The target is an AroM family protein from Gammaproteobacteria.

Target sequence: QVGVIVPVEELLTVQAQKWQILQKPPVFSLGNPIHDSEQKIIDAGKELLAKGADIIMLDCLGFNQRHRDLLQKQLDVPVLLSNVLIARLAAELLM

Starting binder sequence: SPEVAFMRRSAQNGLDTYMTVADKLREKSKKHADELESQMRDAFDKSVGEMNDGLSVKELFIVLNAFDNKVIPLVFSMIAKFLASQ

Every structure here is a computer model, and every effect on binding is predicted from those models rather than measured.

## Variant 1: F61L

The starting design is our reference. Its F61, on helix 3, nestles among target loop residues P7, V8, N32, P33, I34 and C60. What does leucine do here?

Prediction: The replacement is neutral and is not kept. Leucine holds only target P7 and V8, and the contacts do not explain why losing the rest costs so little.

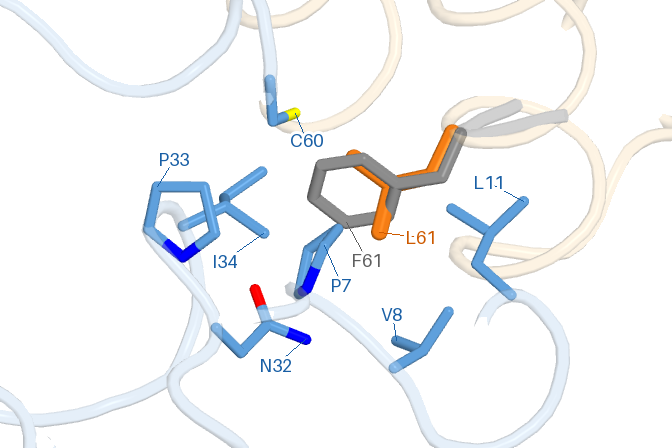
Binder F61L, old side chain gray and new orange, with target residues including P7, V8, P33 and I34 in blue. Only one of the repeated predictions is pictured each time, with dashes for its possible hydrogen bonds; the discussion ignores those that don't recur across predictions.

## Variant 2: K28M

Binder K28, on helix 1, just grazes target L94. How does uncharged methionine compare?

Prediction: It comes out far behind, and the binder cannot be placed reliably on the target. Lysine's charge may matter, though its faint contact offers little explanation.

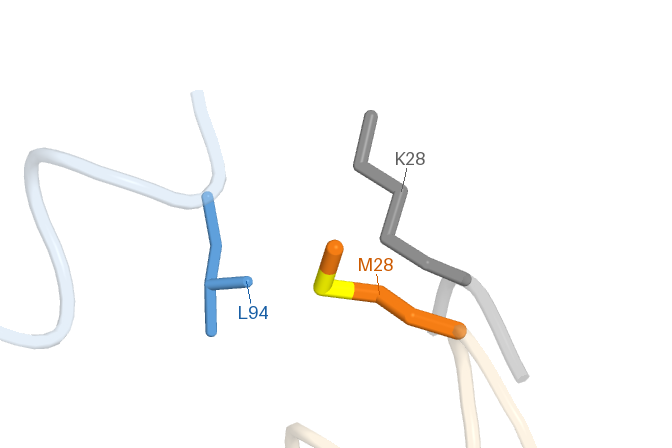
Binder K28M near target L94, overlaid on the reference pose.

## Variant 3: L25R

Binder L25, on helix 1, rests against target L94. What happens with arginine?

Prediction: This is a much poorer predicted binder, with no dependable binding geometry. A charged group is probably ill suited to covering the target's leucine.

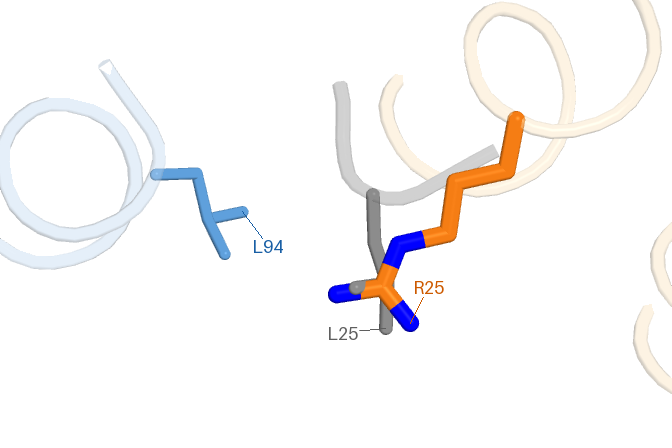
Binder L25R near target L94, overlaid on the reference pose.

## Variant 4: L64G

Binder L64, on helix 3, lies against L61 in a target loop. What if it becomes glycine?

Prediction: A large predicted loss. Glycine hardly reaches target L61. Binder M7 and S10 pick up that residue, but binder F67 lets go of it and binder F61 loses target C60. Removing the side chain likely hollows out a hydrophobic cluster, and glycine may also loosen the helix.

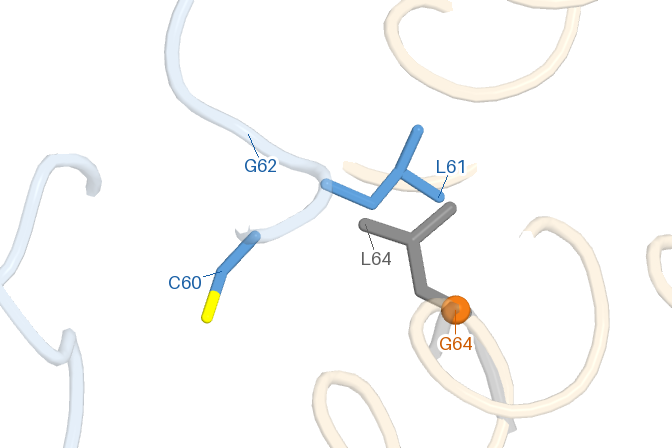
Binder L64G with target C60, L61 and G62.

## Variant 5: F6V and Y18L

On helix 1, binder F6 covers target P33, I34 and G62, while binder Y18 meets target N83. How do valine at 6 and leucine at 18 fare?

Prediction: The pair is strongly deleterious. Valine retains only target I34, leucine meets target A87 instead of N83, and binder T17 loses target V84. The aromatic rings may provide needed reach, but their effects cannot be separated.

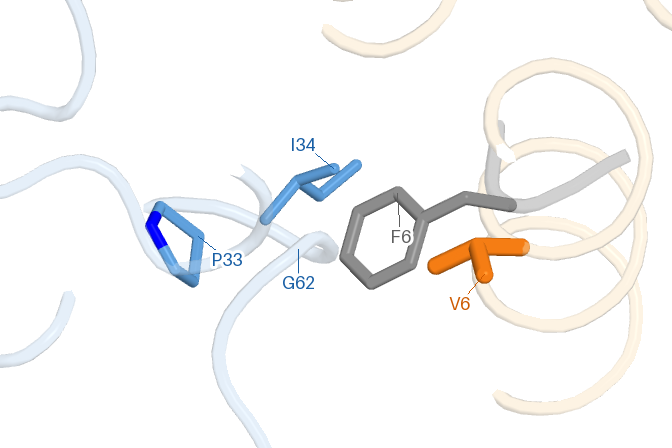
Binder F6V with target P33, I34 and G62.

## Variant 6: S10N

Binder S10, on helix 1, lightly brushes target L61 and G62. What comes of the larger asparagine?

Prediction: The variant falls well behind the reference. Asparagine sits against both target residues, while binder F6 loses target G62. A polar amide may be crowding a spot that the neighboring ring fills better.

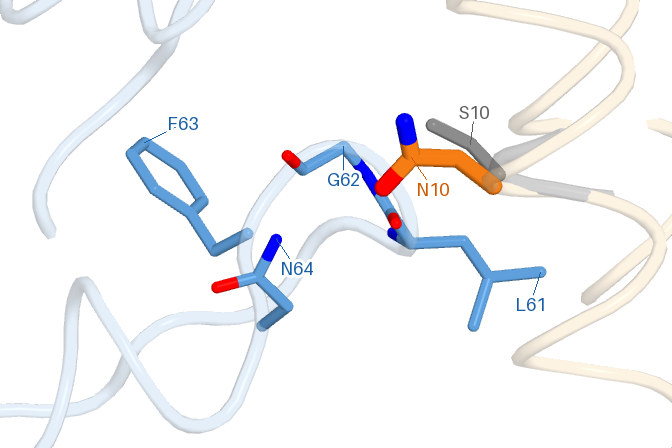
Binder S10N with target L61, G62, F63 and N64.

## Variant 7: K28W and F82E

Target L94 is touched faintly by binder K28 and more fully by binder F82 on helix 3. What if they become tryptophan and glutamate, respectively?

Prediction: A large loss, with no trustworthy pose. Glutamate may strip hydrophobic cover from target L94, or tryptophan may fit badly; either replacement could be responsible.

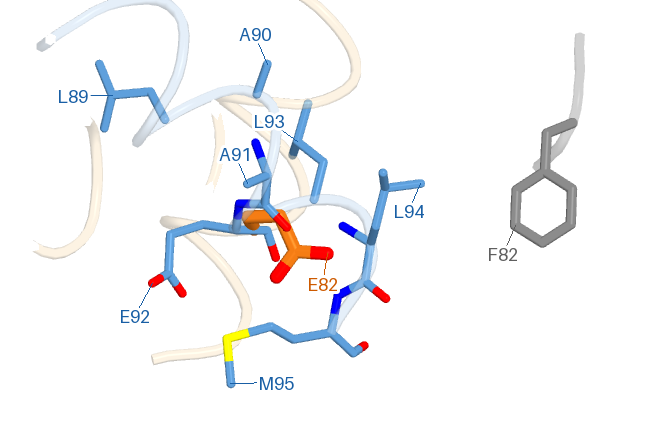
Binder F82E beside target L89 through M95, overlaid on the reference pose.

## Variant 8: E3Q

Binder E3, early in helix 1, leans on target I34 and hydrogen-bonds to target H35. What does glutamine change?

Prediction: The variant comes out level, so the reference stays. Glutamine only skims target I34 and the hydrogen bond disappears, suggesting that neither this bond nor the charge contributes much overall.

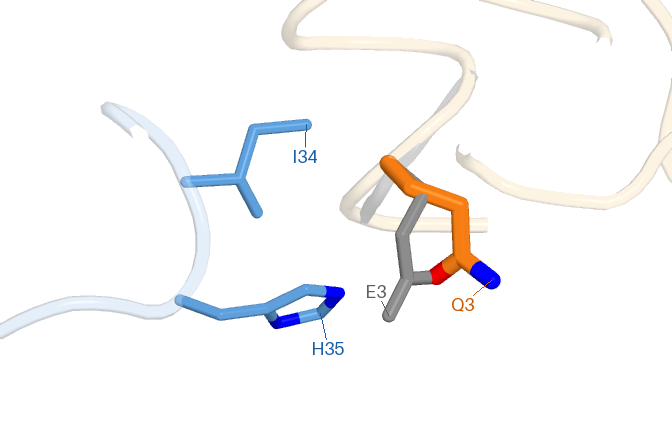
Binder E3Q with target I34 and H35.

## Variant 9: K58I

Binder K58, on helix 3, lies along target E10 and forms a salt bridge with it. How does isoleucine do?

Prediction: It makes a far poorer predicted binder, whose placement is uncertain. Isoleucine cannot pair with a carboxylate, so losing the salt bridge is a likely cause.

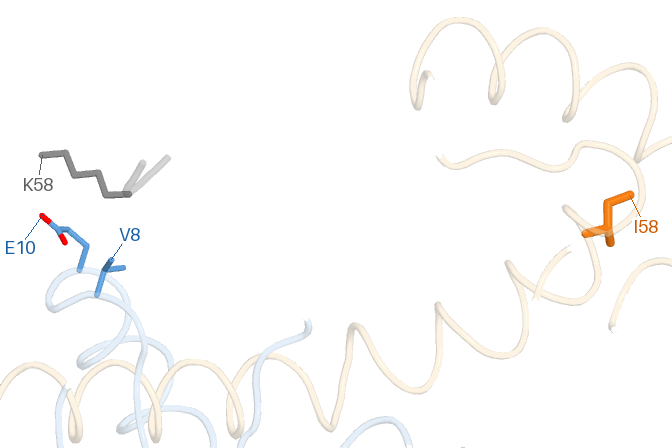
Binder K58I near target V8 and E10, overlaid on the reference pose.

## Variant 10: Y18H and L64M

Binder Y18 contacts target N83, and binder L64 contacts target L61. What follows from histidine at 18 and methionine at 64?

Prediction: Together they come out far behind. Methionine still meets target L61 and histidine meets target I86, but the binder shifts: its I79 loses target L93 and its F82 loses target L94. One or both replacements may disturb how the helices sit, at the expense of distant packing.

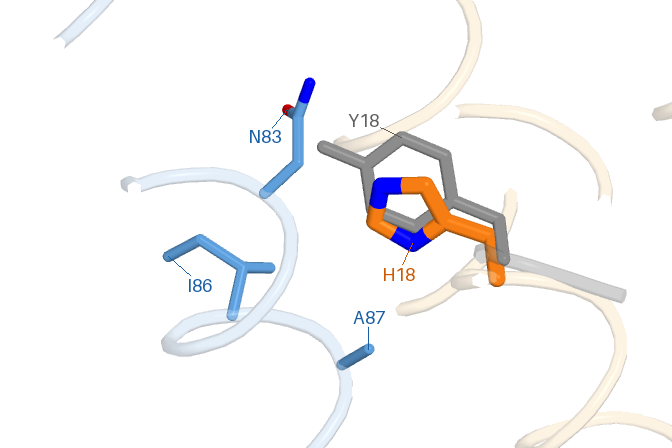
Binder Y18H with target N83, I86 and A87.

## Variant 11: P2M and G14E

On helix 1, binder P2 grazes target I34, and binder G14 scarcely reaches target L61 and N83. What about methionine at 2 with glutamate at 14?

Prediction: The combination is highly deleterious. Methionine finds no consistent partner. Glutamate presses against target L61 and N83, while binder D68 loses target L61. A charge beside that leucine could be costly, although this variant does not isolate it.

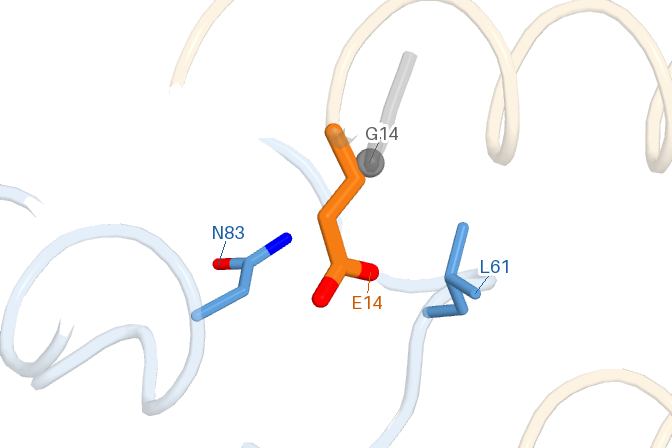
Binder G14E with target L61 and N83.

## Variant 12: F6Q and F61V

Binder F6 and F61 share target P33 and I34, with F6 also reaching target G62 and F61 spanning target P7, V8, N32 and C60. What if F6 becomes glutamine and F61 valine?

Prediction: A large predicted loss. Glutamine keeps only target I34, and valine only target P7 and V8. F61L shed the same contacts as F61V without penalty, which casts suspicion on position 6, but valine's shape or the removal of both rings could also matter.

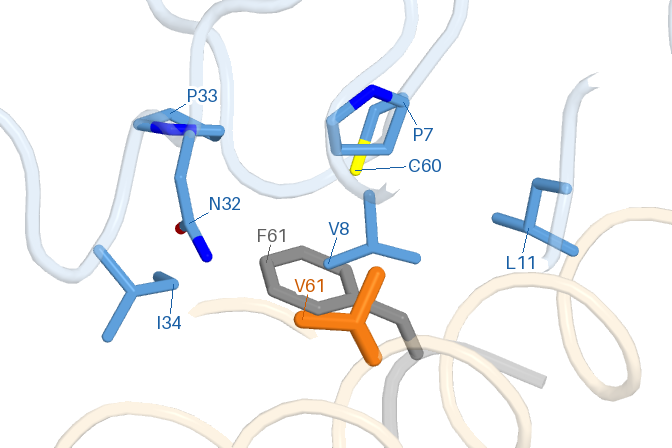
Binder F61V with target residues including P7, V8, P33, I34 and C60.

## Variant 13: K28Y

Binder K28 makes only glancing contact with target L94. How does tyrosine perform there?

Prediction: It comes out far behind, without a reliable pose. Methionine and tyrosine have now each been deleterious alone, hinting that lysine's charged tip has a role that its slight contact does not reveal.

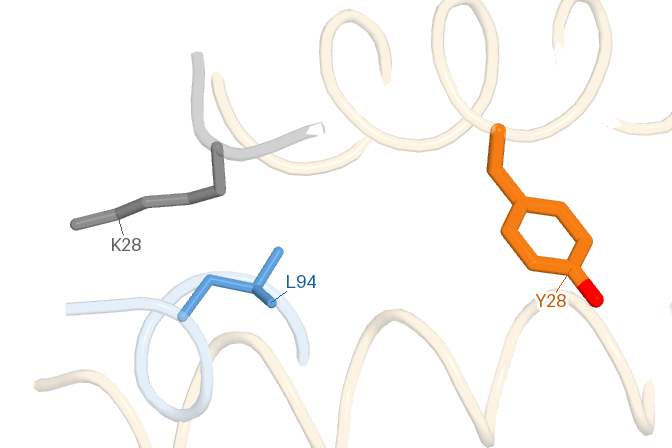
Binder K28Y near target L94, overlaid on the reference pose.

## Variant 14: I79F

Binder I79, on helix 3, fits against A90, L93 and L94 on a target helix. What is the effect of phenylalanine?

Prediction: The result is a much poorer predicted binder. The ring keeps target L93 and L94 but loses A90. Binder F76 also loses target L93, while binder K24 gains target A91. The ring probably fits this surface less snugly than isoleucine, despite being hydrophobic too.

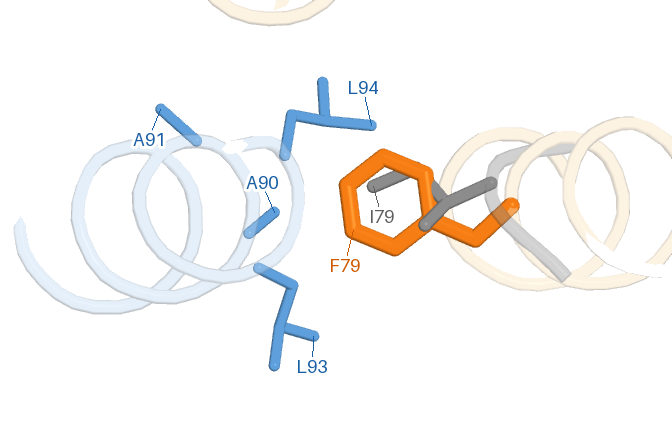
Binder I79F with target A90, A91, L93 and L94.

## Variant 15: L64W

Binder L64 helps enclose target L61. What happens when tryptophan takes its place?

Prediction: The replacement is strongly deleterious, and no convincing pose emerges. Tryptophan may be too bulky. Taken with glycine and, less directly, methionine, it suggests that the site prefers leucine's size and shape.

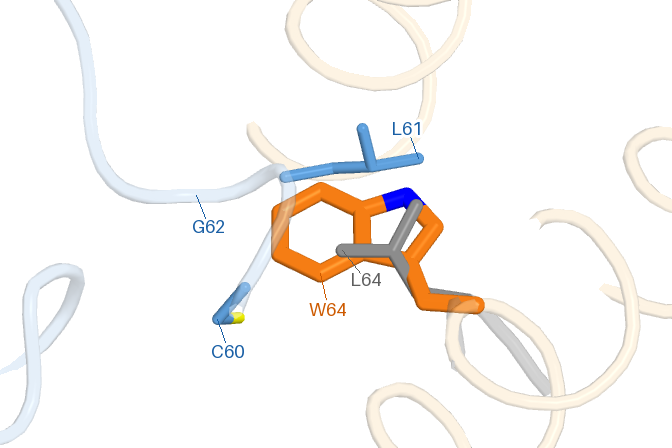
Binder L64W with target C60, L61 and G62.

## Variant 16: E3S

Binder E3 touches target I34 and hydrogen-bonds to target H35. How does the shorter serine compare?

Prediction: It comes out ahead, and the E3S variant becomes the reference. Serine only brushes target I34 and H35, so added contact does not explain the gain. Since glutamine was neutral, small size may matter more here than removing the charge.

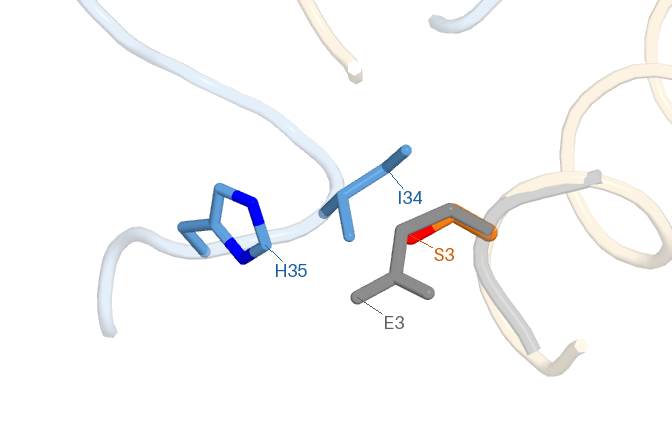
Binder E3S with target I34 and H35.

## Variant 17: N65A and L83K

On helix 3, binder N65 skims target L11 and V14, and binder L83 skims target L93. With E3S in place, what do alanine at 65 and lysine at 83 do?

Prediction: This is a better predicted binder, and both replacements join the reference. Alanine settles against target L11, and lysine hydrogen-bonds to the backbone of target L93. Binder D68 gains a salt bridge to target K18, binder N69 a hydrogen bond to target Q15, and binder S10 packing against target L61, while binder M7 loses target I34.

Alanine may let helix 3 sit closer and bring those polar partners together, while lysine may suit the exposed edge. Neither can be credited alone.

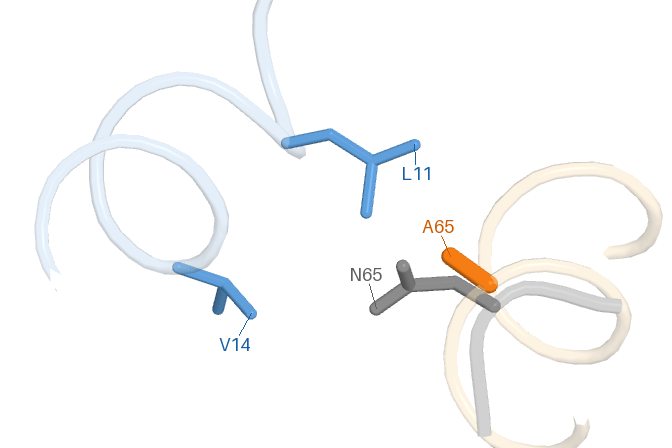
Binder N65A with target L11 and V14.

## Variant 18: G14Y and Y18H

In the updated reference, binder G14 lies just within reach of target L61 and N83, and binder Y18 rests on target N83 and I86. What about tyrosine at 14 with histidine at 18?

Prediction: A large loss, with no dependable placement, so neither is kept. Tyrosine may not fit in glycine's space, or histidine may poorly replace Y18. Both positions have appeared in other deleterious pairs, but neither has been changed alone.

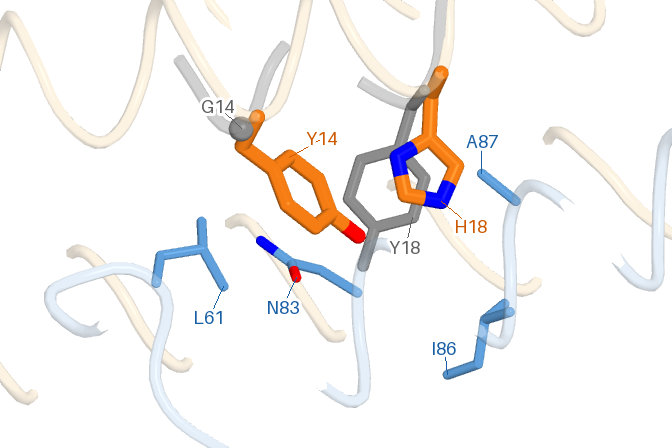
Binder G14Y and Y18H with target L61, N83, I86 and A87.

## The final design

The best design is variant 17, which carries E3S, N65A and L83K. It is a far better predicted binder than the start, and its interface is modelled with confidence.

Final binder sequence: SPSVAFMRRSAQNGLDTYMTVADKLREKSKKHADELESQMRDAFDKSVGEMNDGLSVKELFIVLAAFDNKVIPLVFSMIAKFKASQ

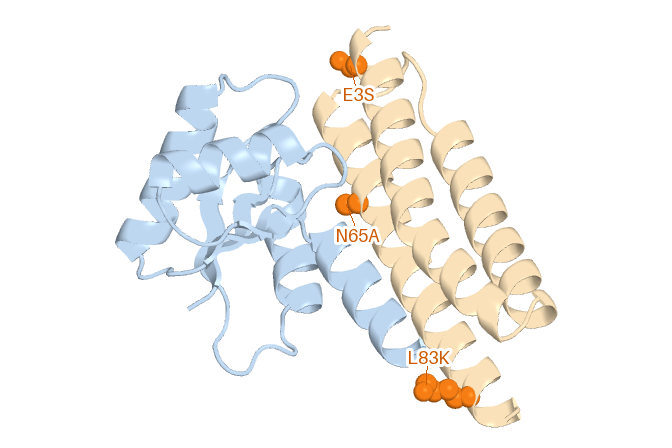
The final complex, target pale blue and binder pale orange, with side chains that differ from the start as orange spheres.

## What this target wants from a binder

The predictions favor closely fitted hydrophobic side chains on binder helices 1 and 3. Around target L61, that means binder L64 supported by F67, with small residues nearby at binder position 10 and probably 14. The target loop around P33 and I34 takes binder F6 and F61. Leucine is tolerated at 61, while the case for a ring at 6 rests on paired replacements.

Along the target helix from N83 to L94, the modelled packing comes from binder T17, Y18, V21, L25, I72, F76, I79 and F82. Single replacements support leucine at 25 and isoleucine at 79. The others are either unchanged throughout or changed only in pairs.

Around this core, the predictions favor well-placed polar groups. Binder K58 pairs with target E10, binder D68 with target K18, and binder N69 with target Q15 and K18. In the final model, binder K28 and K83 hydrogen-bond to the backbone of target L94 and L93, respectively, which may explain the sensitivity of position 28. Serine is favored at binder position 3, as is alanine at 65 together with lysine at 83.

The predictions argue against trading binder K28 or K58 for hydrophobic residues, putting arginine at 25, greatly shrinking or enlarging L64, and adding bulk at 10 or 79. Extra contact alone is a poor guide: S10N touches the target more and is a large predicted loss, while E3S touches it less and is a predicted gain.